The target is a type II toxin-antitoxin system RelE family toxin from an unclassified Campylobacter.

Target sequence: MQWRIDFHKEVYKEFEKIGKVDSLFIIDKLKEFEKSYSEEFEKELIKIKKIKKLKTKSNIYRLRLRTFRVLYAKNNGILRLLVVRVRHRKNAYQNLETLDNIVENFENKIEQE

Starting nanobody, numbered sequentially like the target: QVQLAETGGGLVQPGGARTLSCAASESSIILYNMGWYRQAPGKPRELVAEITRRGGAKYGDSLKGRFTISRDNAANTVNLQMNNLAPEDTALYYCNAKDILSASENDYWGQGTQVTVSS

Predicted complex (target, then binder):
Amino acid sequence: MQWRIDFHKEVYKEFEKIGKVDSLFIIDKLKEFEKSYSEEFEKELIKIKKIKKLKTKSNIYRLRLRTFRVLYAKNNGILRLLVVRVRHRKNAYQNLETLDNIVENFENKIEQE
Amino acid sequence: QVQLAETGGGLVQPGGARTLSCAASESSIILYNMGWYRQAPGKPRELVAEITRRGGAKYGDSLKGRFTISRDNAANTVNLQMNNLAPEDTALYYCNAKDILSASENDYWGQGTQVTVSS
Repeated sequence: MQWRIDFHKEVYKEFEKIGKVDSLFIIDKLKEFEKSYSEEFEKELIKIKKIKKLKTKSNIYRLRLRTFRVLYAKNNGILRLLVVRVRHRKNAYQNLETLDNIVENFENKIEQE
Repeated sequence: QVQLAETGGGLVQPGGARTLSCAASESSIILYNMGWYRQAPGKPRELVAEITRRGGAKYGDSLKGRFTISRDNAANTVNLQMNNLAPEDTALYYCNAKDILSASENDYWGQGTQVTVSS
């Protein structure tokens, strides 16, 4: 089975705010991230600080892509990553508590789709 | 970020063989597409070989199947096997790493290792 990335519905609105050129860049790199994803791949990105596990109630990870930050959750049981936020670095970490319910519900899924 | 160190260069006779090795440190090569480039005096730097994270290899047009790139992710190394060397292969050979998550044009380069094929 292969890991897959899903986007939370609010992220599509964030892409609209970011603009077409930058959104296409981010989506292209997230497709590469999806194809390359394994827990070893993630661990190596954490070592070089491209990914960081945030200090939040829920388990949120942050990936750096240029000036943008991609916040995601993972569910090992169904091999899914859920992108919950995409923003410029300056406002990526505002109101992180609003993501906890989304992330916790995602972490508790036991079946795909 | 990733640091690259090439070894294996030196003087070789025409028709000879040589293996170049690139040792990576500070990060794992599983994060990169890797490659070898070369530059002879007075010439532009040219692609010798690239190998993707997944192992797909691509070679420069002028090499005619004499060179083979391989990667060993566990050893964190990339090798270039060079066979049937000729004076035209004399060059400074560089290891290269391209971050697979970057659209930036910032590659990582080693210092290079000289291969000299006697004429």

All structures here are predicted, and the binding outcomes come from scoring their interfaces, not from measurement.

The first mutant carries D99->L in the binder's CDR3, where aspartate forms a salt bridge with target K50. It ranks lower than the parent sequence. L99 rests against target I48, and binder L101 gains backbone hydrogen bonds to target E32 and K50 but loses packing on L45 and K50. In this background, the new contacts apparently do not repay the lost charge pair and packing.

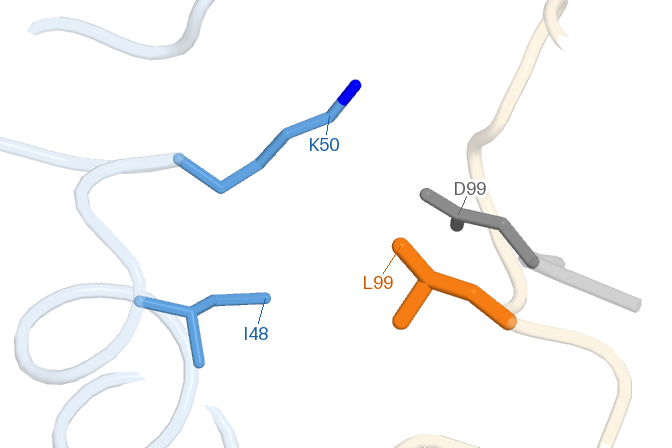
D99->L beside target I48 and K50, with the old side chain in gray, the new one in orange and target residues in blue. These views use one predicted model apiece and draw its polar contacts as dashes; the text follows the consensus of the predictions, so the two can differ.

I100->F changes a CDR3 residue that lies against target E32 and F41. This is predicted to impair binding severely, and the model finds no reliable placement for the nanobody. The aromatic ring may be too bulky for the space next to target F41.

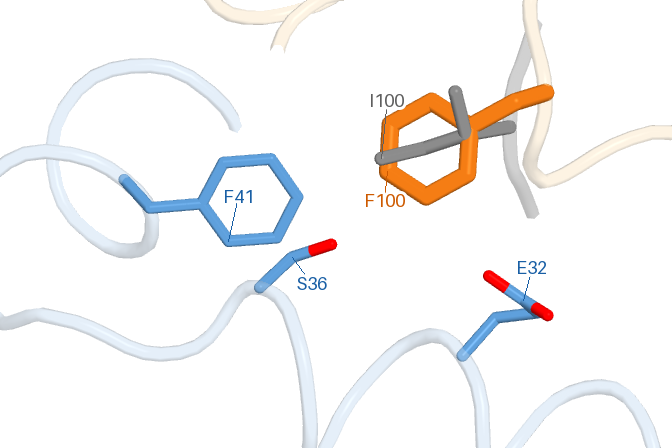
I100->F with target E32, S36 and F41.

The next mutant combines Y32->F, R53->Y, S102->P and A103->Y. Binder Y32 grazes target I48, and A103 grazes F25, K29 and R66. Binder R53 contacts target F41 and S36, hydrogen bonding to the S36 backbone, while the backbone of binder S102 bonds to target K29. The mutant scores far below the parent sequence, with no dependable pose. Proline restricts the backbone and lacks an amide hydrogen, so it could disturb CDR3, but no change can be singled out.

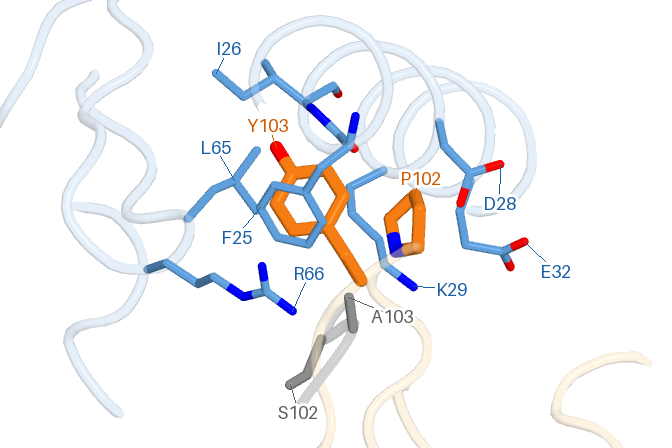
S102->P and A103->Y near target F25, K29, E32 and R66.

In CDR2, R53->I and R54->H replace two arginines. One touches target S36 and F41, the other target K35, and each hydrogen bonds to the target backbone. The pair is predicted to improve binding, and this mutant becomes the parent sequence. I53 keeps a contact with target S36, while H54 sits against K35 and S36 and hydrogen bonds to E32. Less positive charge beside target K35 may help, as may the new bond, though the two changes cannot be separated.

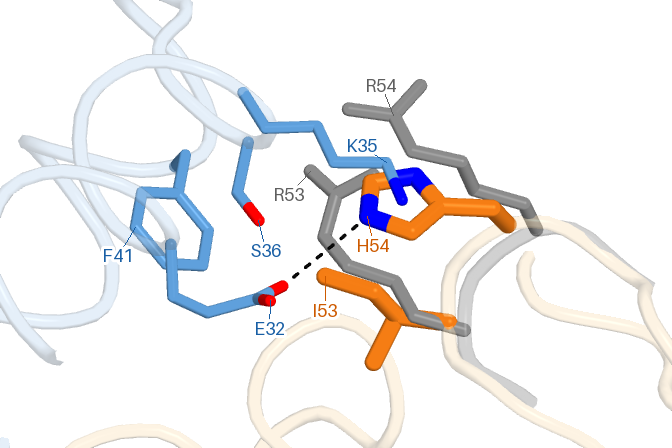
R53->I and R54->H with target E32, K35, S36 and F41.

L31->T and L101->Y alter two central leucines. In CDR1, L31 contacts target F41, E44, L45 and I48, and in CDR3, L101 contacts target F33, L45 and K50. By the model, this mutant is much less likely to bind, and its position on the target is uncertain. Both changes bring a hydroxyl to a largely nonpolar surface, and tyrosine adds bulk, so either could be responsible.

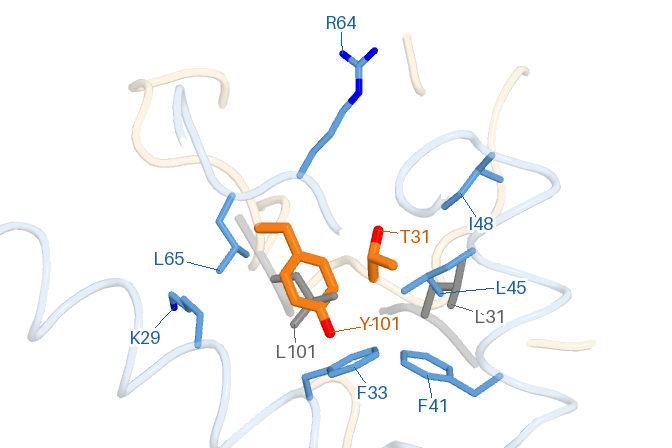
L31->T and L101->Y among target F33, F41, L45 and I48.

S27->T, S28->R, I30->Y and L101->V come together. Binder S27 lightly brushes target I48, S28 meets E44, I30 lies on E40 and E44, and L101 reaches F33, L45 and K50. The mutant ranks far lower and yields no trustworthy complex. Valine may fall short of the surface that leucine covers, or tyrosine may crowd CDR1, but the cause remains open.

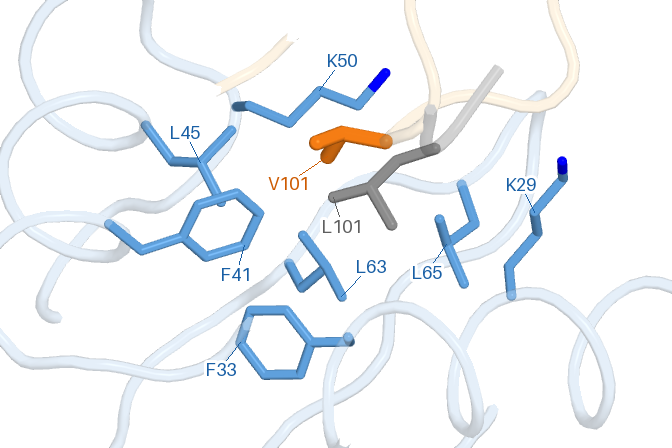
L101->V facing target F33, L45 and K50.

I30->T alone changes the binder side chain resting on target E40 and E44. The result is expected to be a much weaker binder, and the model cannot settle on a pose. Although its neighbors are acidic, isoleucine probably covers the carbon portions of their side chains, which the smaller, polar threonine would do less well.

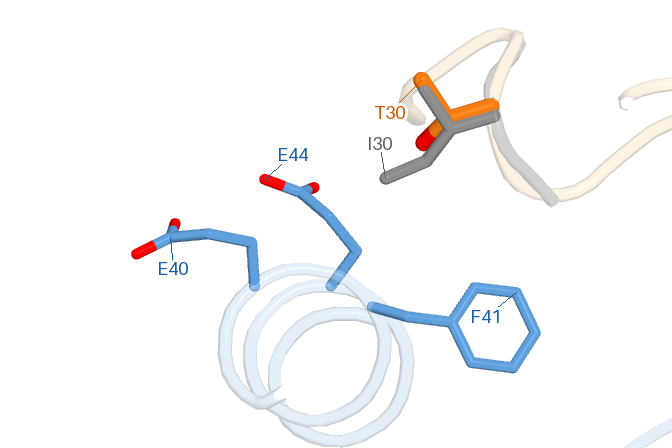
I30->T with target E40, F41 and E44.

L31->V shortens the CDR1 residue that touches target F41, E44, L45 and I48. The mutant ranks about level with the parent sequence, which is retained. V31 keeps all these contacts except I48, and the backbone of binder S28 gains a hydrogen bond to target E44. In CDR3, binder L101 loses target L45 and S102 loses a bond to K50. The gains and losses seem to balance.

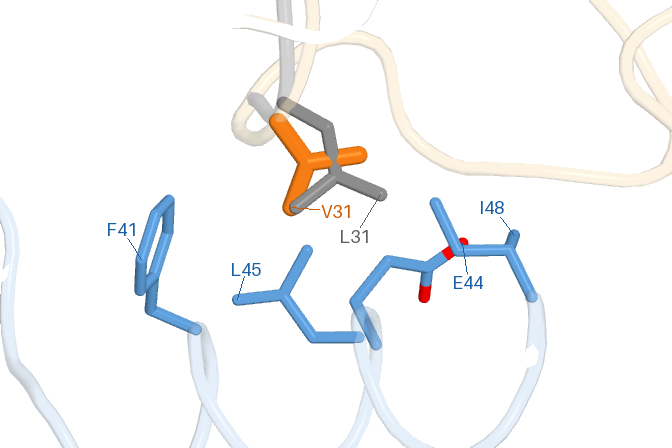
L31->V against target F41, E44, L45 and I48.

Another mutant joins S27->N, L31->M, H54->R and L101->F. Binder S27 skims target I48, L31 covers F41, E44, L45 and I48, H54 engages E32, K35 and S36, and L101 touches F33, L45 and K50. It scores below the parent sequence. N27 still skims target I48, and F101 extends to L63 and L65. However, M31 trades target F41 and E44 for K50, R54 keeps only K35, and binder S28, I30 and V-shaped I100 each lose a former contact. The wider reach at position 101 may not offset these losses.

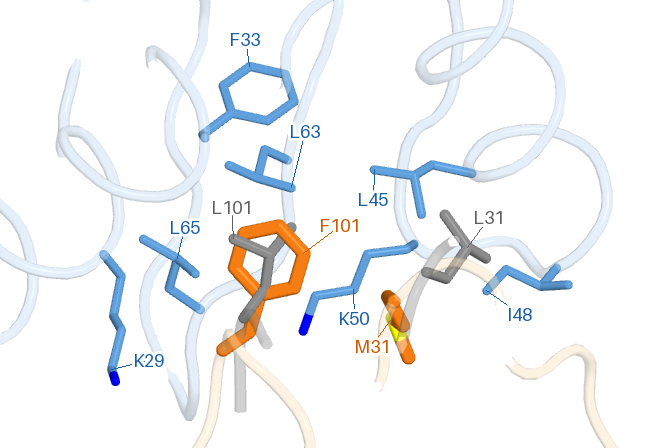
L31->M and L101->F with target F33, L45, I48, K50, L63 and L65.

H54->S removes the CDR2 ring that hydrogen bonds to target E32 and leans on K35 and S36. A large drop in binding is predicted, with no convincing pose. Serine can form hydrogen bonds but is probably too short to span these residues.

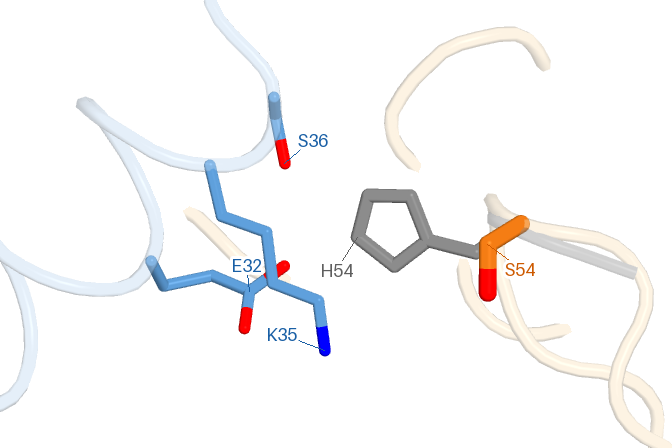
H54->S near target E32, K35 and S36.

With S28->I, the change falls on a CDR1 serine that touches target E44. This mutant scores far below the parent sequence and cannot be placed reliably. A branched, wholly nonpolar side chain may fit poorly beside the glutamate.

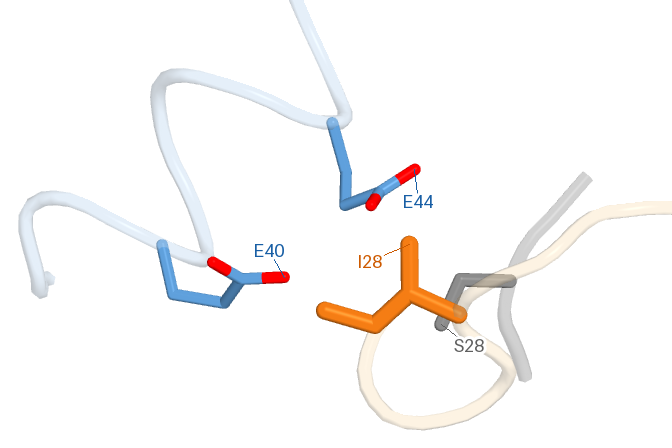
S28->I beside target E40 and E44.

H54->R is paired with D99->L, replacing the binder residues that hydrogen bond to target E32 and form the salt bridge to K50. The mutant is expected to be a much weaker binder. R54 bonds to the backbone of target K35 instead, and L99 lies on I48. Binder L101 and A103 pick up contacts, while I100, L101 and S102 lose others. Giving up both side-chain anchors at once plausibly explains the size of the drop.

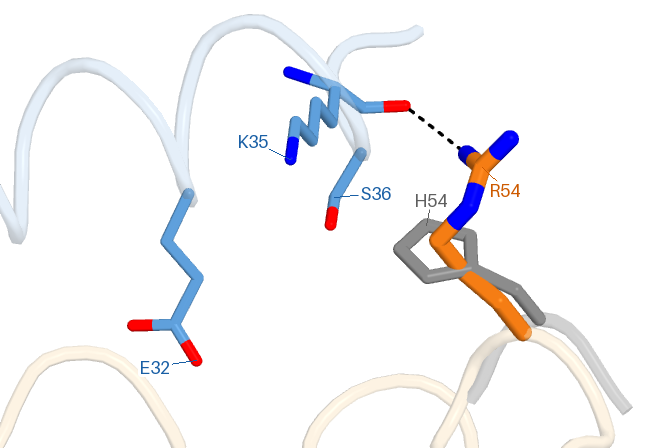
H54->R with target E32, K35 and S36.

S28->R and D99->L change the serine against target E44 and the aspartate paired with target K50. This mutant ranks higher and takes over as the parent sequence. R28 lies along target E44, and L99 contacts I48. The backbone of binder L101 bonds to target E32 and K50, and binder A103 settles on F25, although other CDR3 contacts with E32, L45 and K50 disappear. Arginine may suit the acidic surroundings of target E44, though no salt bridge appears. D99->L alone ranked lower in the starting sequence, so its effect may depend on R28 or the revised CDR2.

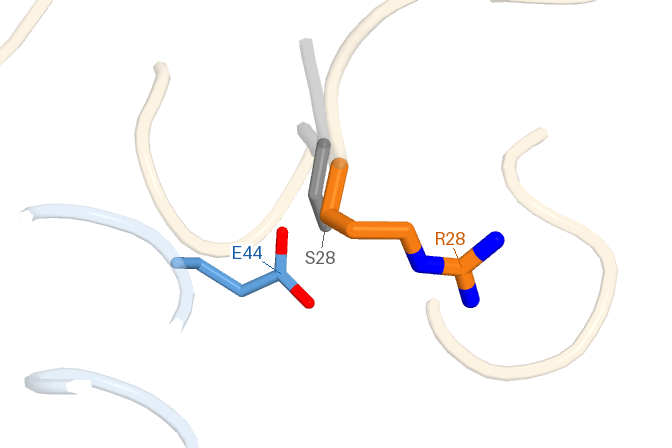
S28->R next to target E44.

L31->R puts a charge in place of the binder leucine that contacts target F41, E44, L45 and I48. The mutant is far less likely to bind, by the model, and no credible pose emerges. Even with target E44 nearby, a long, charged side chain probably cannot be accommodated on this hydrophobic patch.

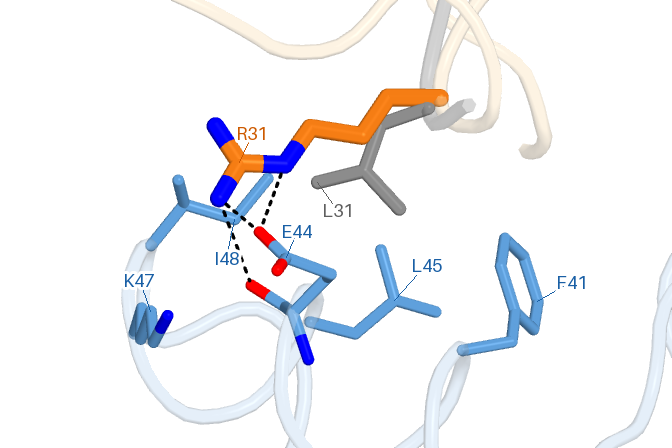
L31->R with target F41, E44, L45, K47 and I48.

I100->V trims one carbon from the CDR3 residue touching target F41. It is predicted to improve binding and is carried into the parent sequence. V100 touches the same residue, so the contacts do not explain the gain. Together with the phenylalanine result, it suggests that space here is tight.

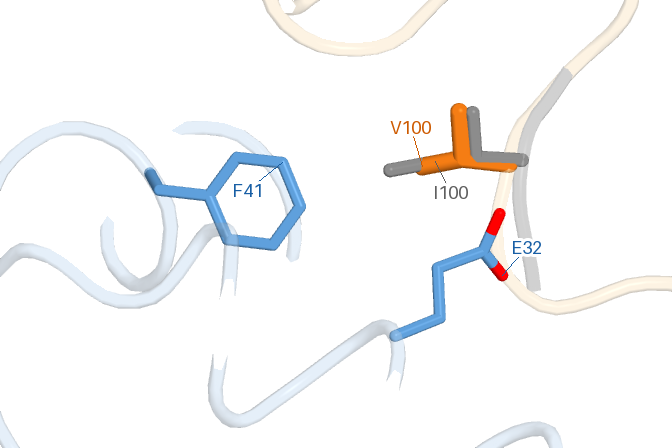
I100->V with target E32 and F41.

L31->V returns with G56->I, S104->G and N106->D. Binder L31 contacts target F41, E44, L45 and I48, while the other three positions have no consistent contact. The mutant scores above the parent sequence and replaces it. V31 again releases target I48, and I56, G104 and D106 make no lasting contact. Binder S27 and the backbone of R28 now hydrogen bond to target E44, and binder L101 exchanges F41 for L63. Valine may let CDR1 sit closer, but it was neutral alone in an earlier background, so the other changes may contribute through loop shape or charge.

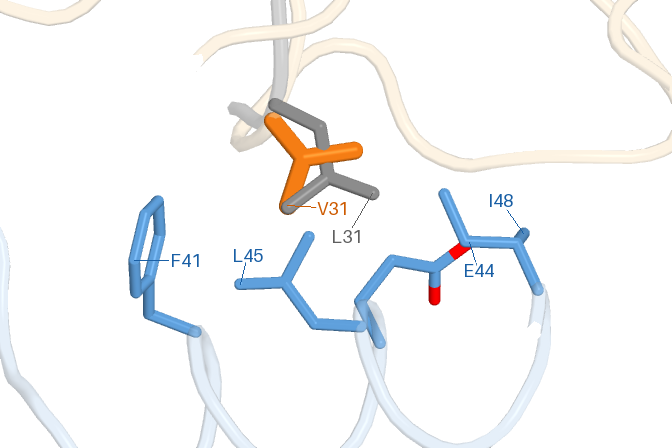
L31->V among target F41, E44, L45 and I48.

Y32->F and V100->I alter a CDR1 residue that grazes target I48 and the CDR3 residue on target F41. The pair is predicted to impair binding. F32 now packs against target I48, I100 stays on F41, and binder E105 gains a salt bridge to K50. However, the hydrogen bonds from binder S27 to target E44 and from the L101 backbone to E32 are lost. The result agrees with a preference for valine at 100, though Y32->F may share the cost.

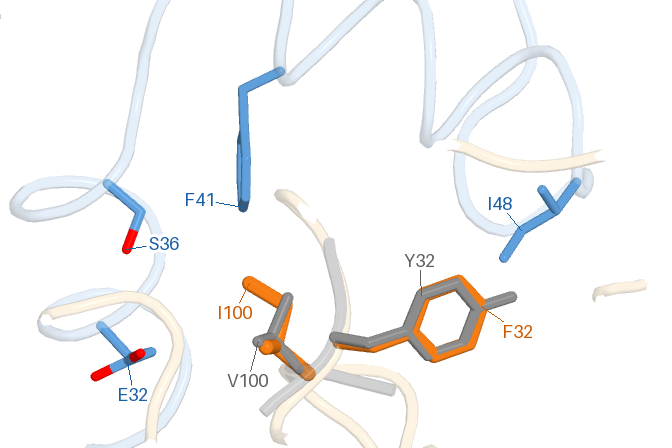
Y32->F and V100->I with target E32, S36, F41 and I48.

L101->D replaces a CDR3 residue that contacts target E32, F33 and L63 and makes backbone hydrogen bonds to E32 and K50. The mutant ranks far lower. D101 only brushes target K29 and L65, binder S102 loses its bond to K29, and binder A103 leaves F25. A carboxylate is probably unwelcome between target F33 and E32, and a new salt bridge from binder D106 to target K50 does not compensate.

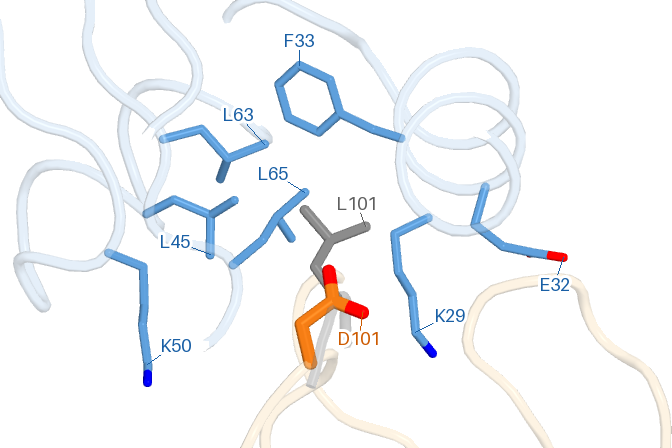
L101->D with target K29, E32, F33, K50 and L63.

The best design carries S28->R, L31->V, R53->I, R54->H, G56->I, D99->L, I100->V, S104->G and N106->D. It ranks far higher than the starting nanobody, and its interface is predicted with confidence.

Final sequence: QVQLAETGGGLVQPGGARTLSCAASESRIIVYNMGWYRQAPGKPRELVAEITIHGIAKYGDSLKGRFTISRDNAANTVNLQMNNLAPEDTALYYCNAKLVLSAGEDDYWGQGTQVTVSS

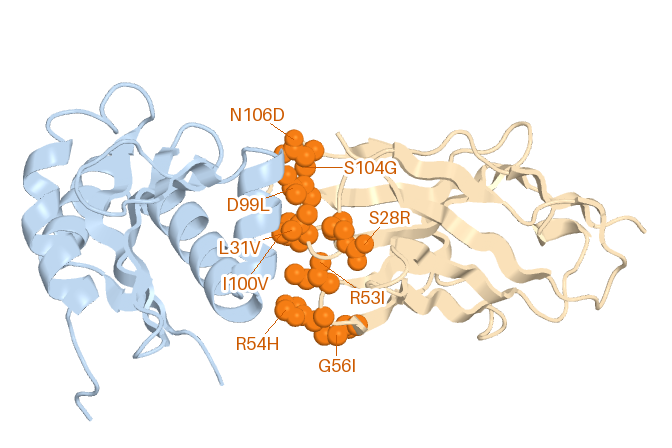
The final complex, with the target in pale blue, the binder in pale orange and the side chains that differ from the start as orange spheres.

For this target, the predictions favor modestly sized aliphatic side chains on the hydrophobic face of its helices. These are valine or leucine at binder 31 against target F41 and L45, valine at 100 against F41, and leucine at 101 against F33 and L63, with its backbone bonded to E32 and K50. Leucine at binder 99, on target I48, is favored only in combination with other changes.

Around the rim, the model prefers S27 and R28 of the binder at target E44, and isoleucine at 30 across target E40 and E44. Histidine at binder 54 fits beside target K35 and S36, and hydrogen bonds to S36 in the final complex. Binder S102 and A103 complete the interface on target K29, F25 and R66. The changes to avoid, by these predictions, are arginine at binder 31, aspartate at 101, phenylalanine at 100, isoleucine at 28, and small polar replacements at 30 or 54.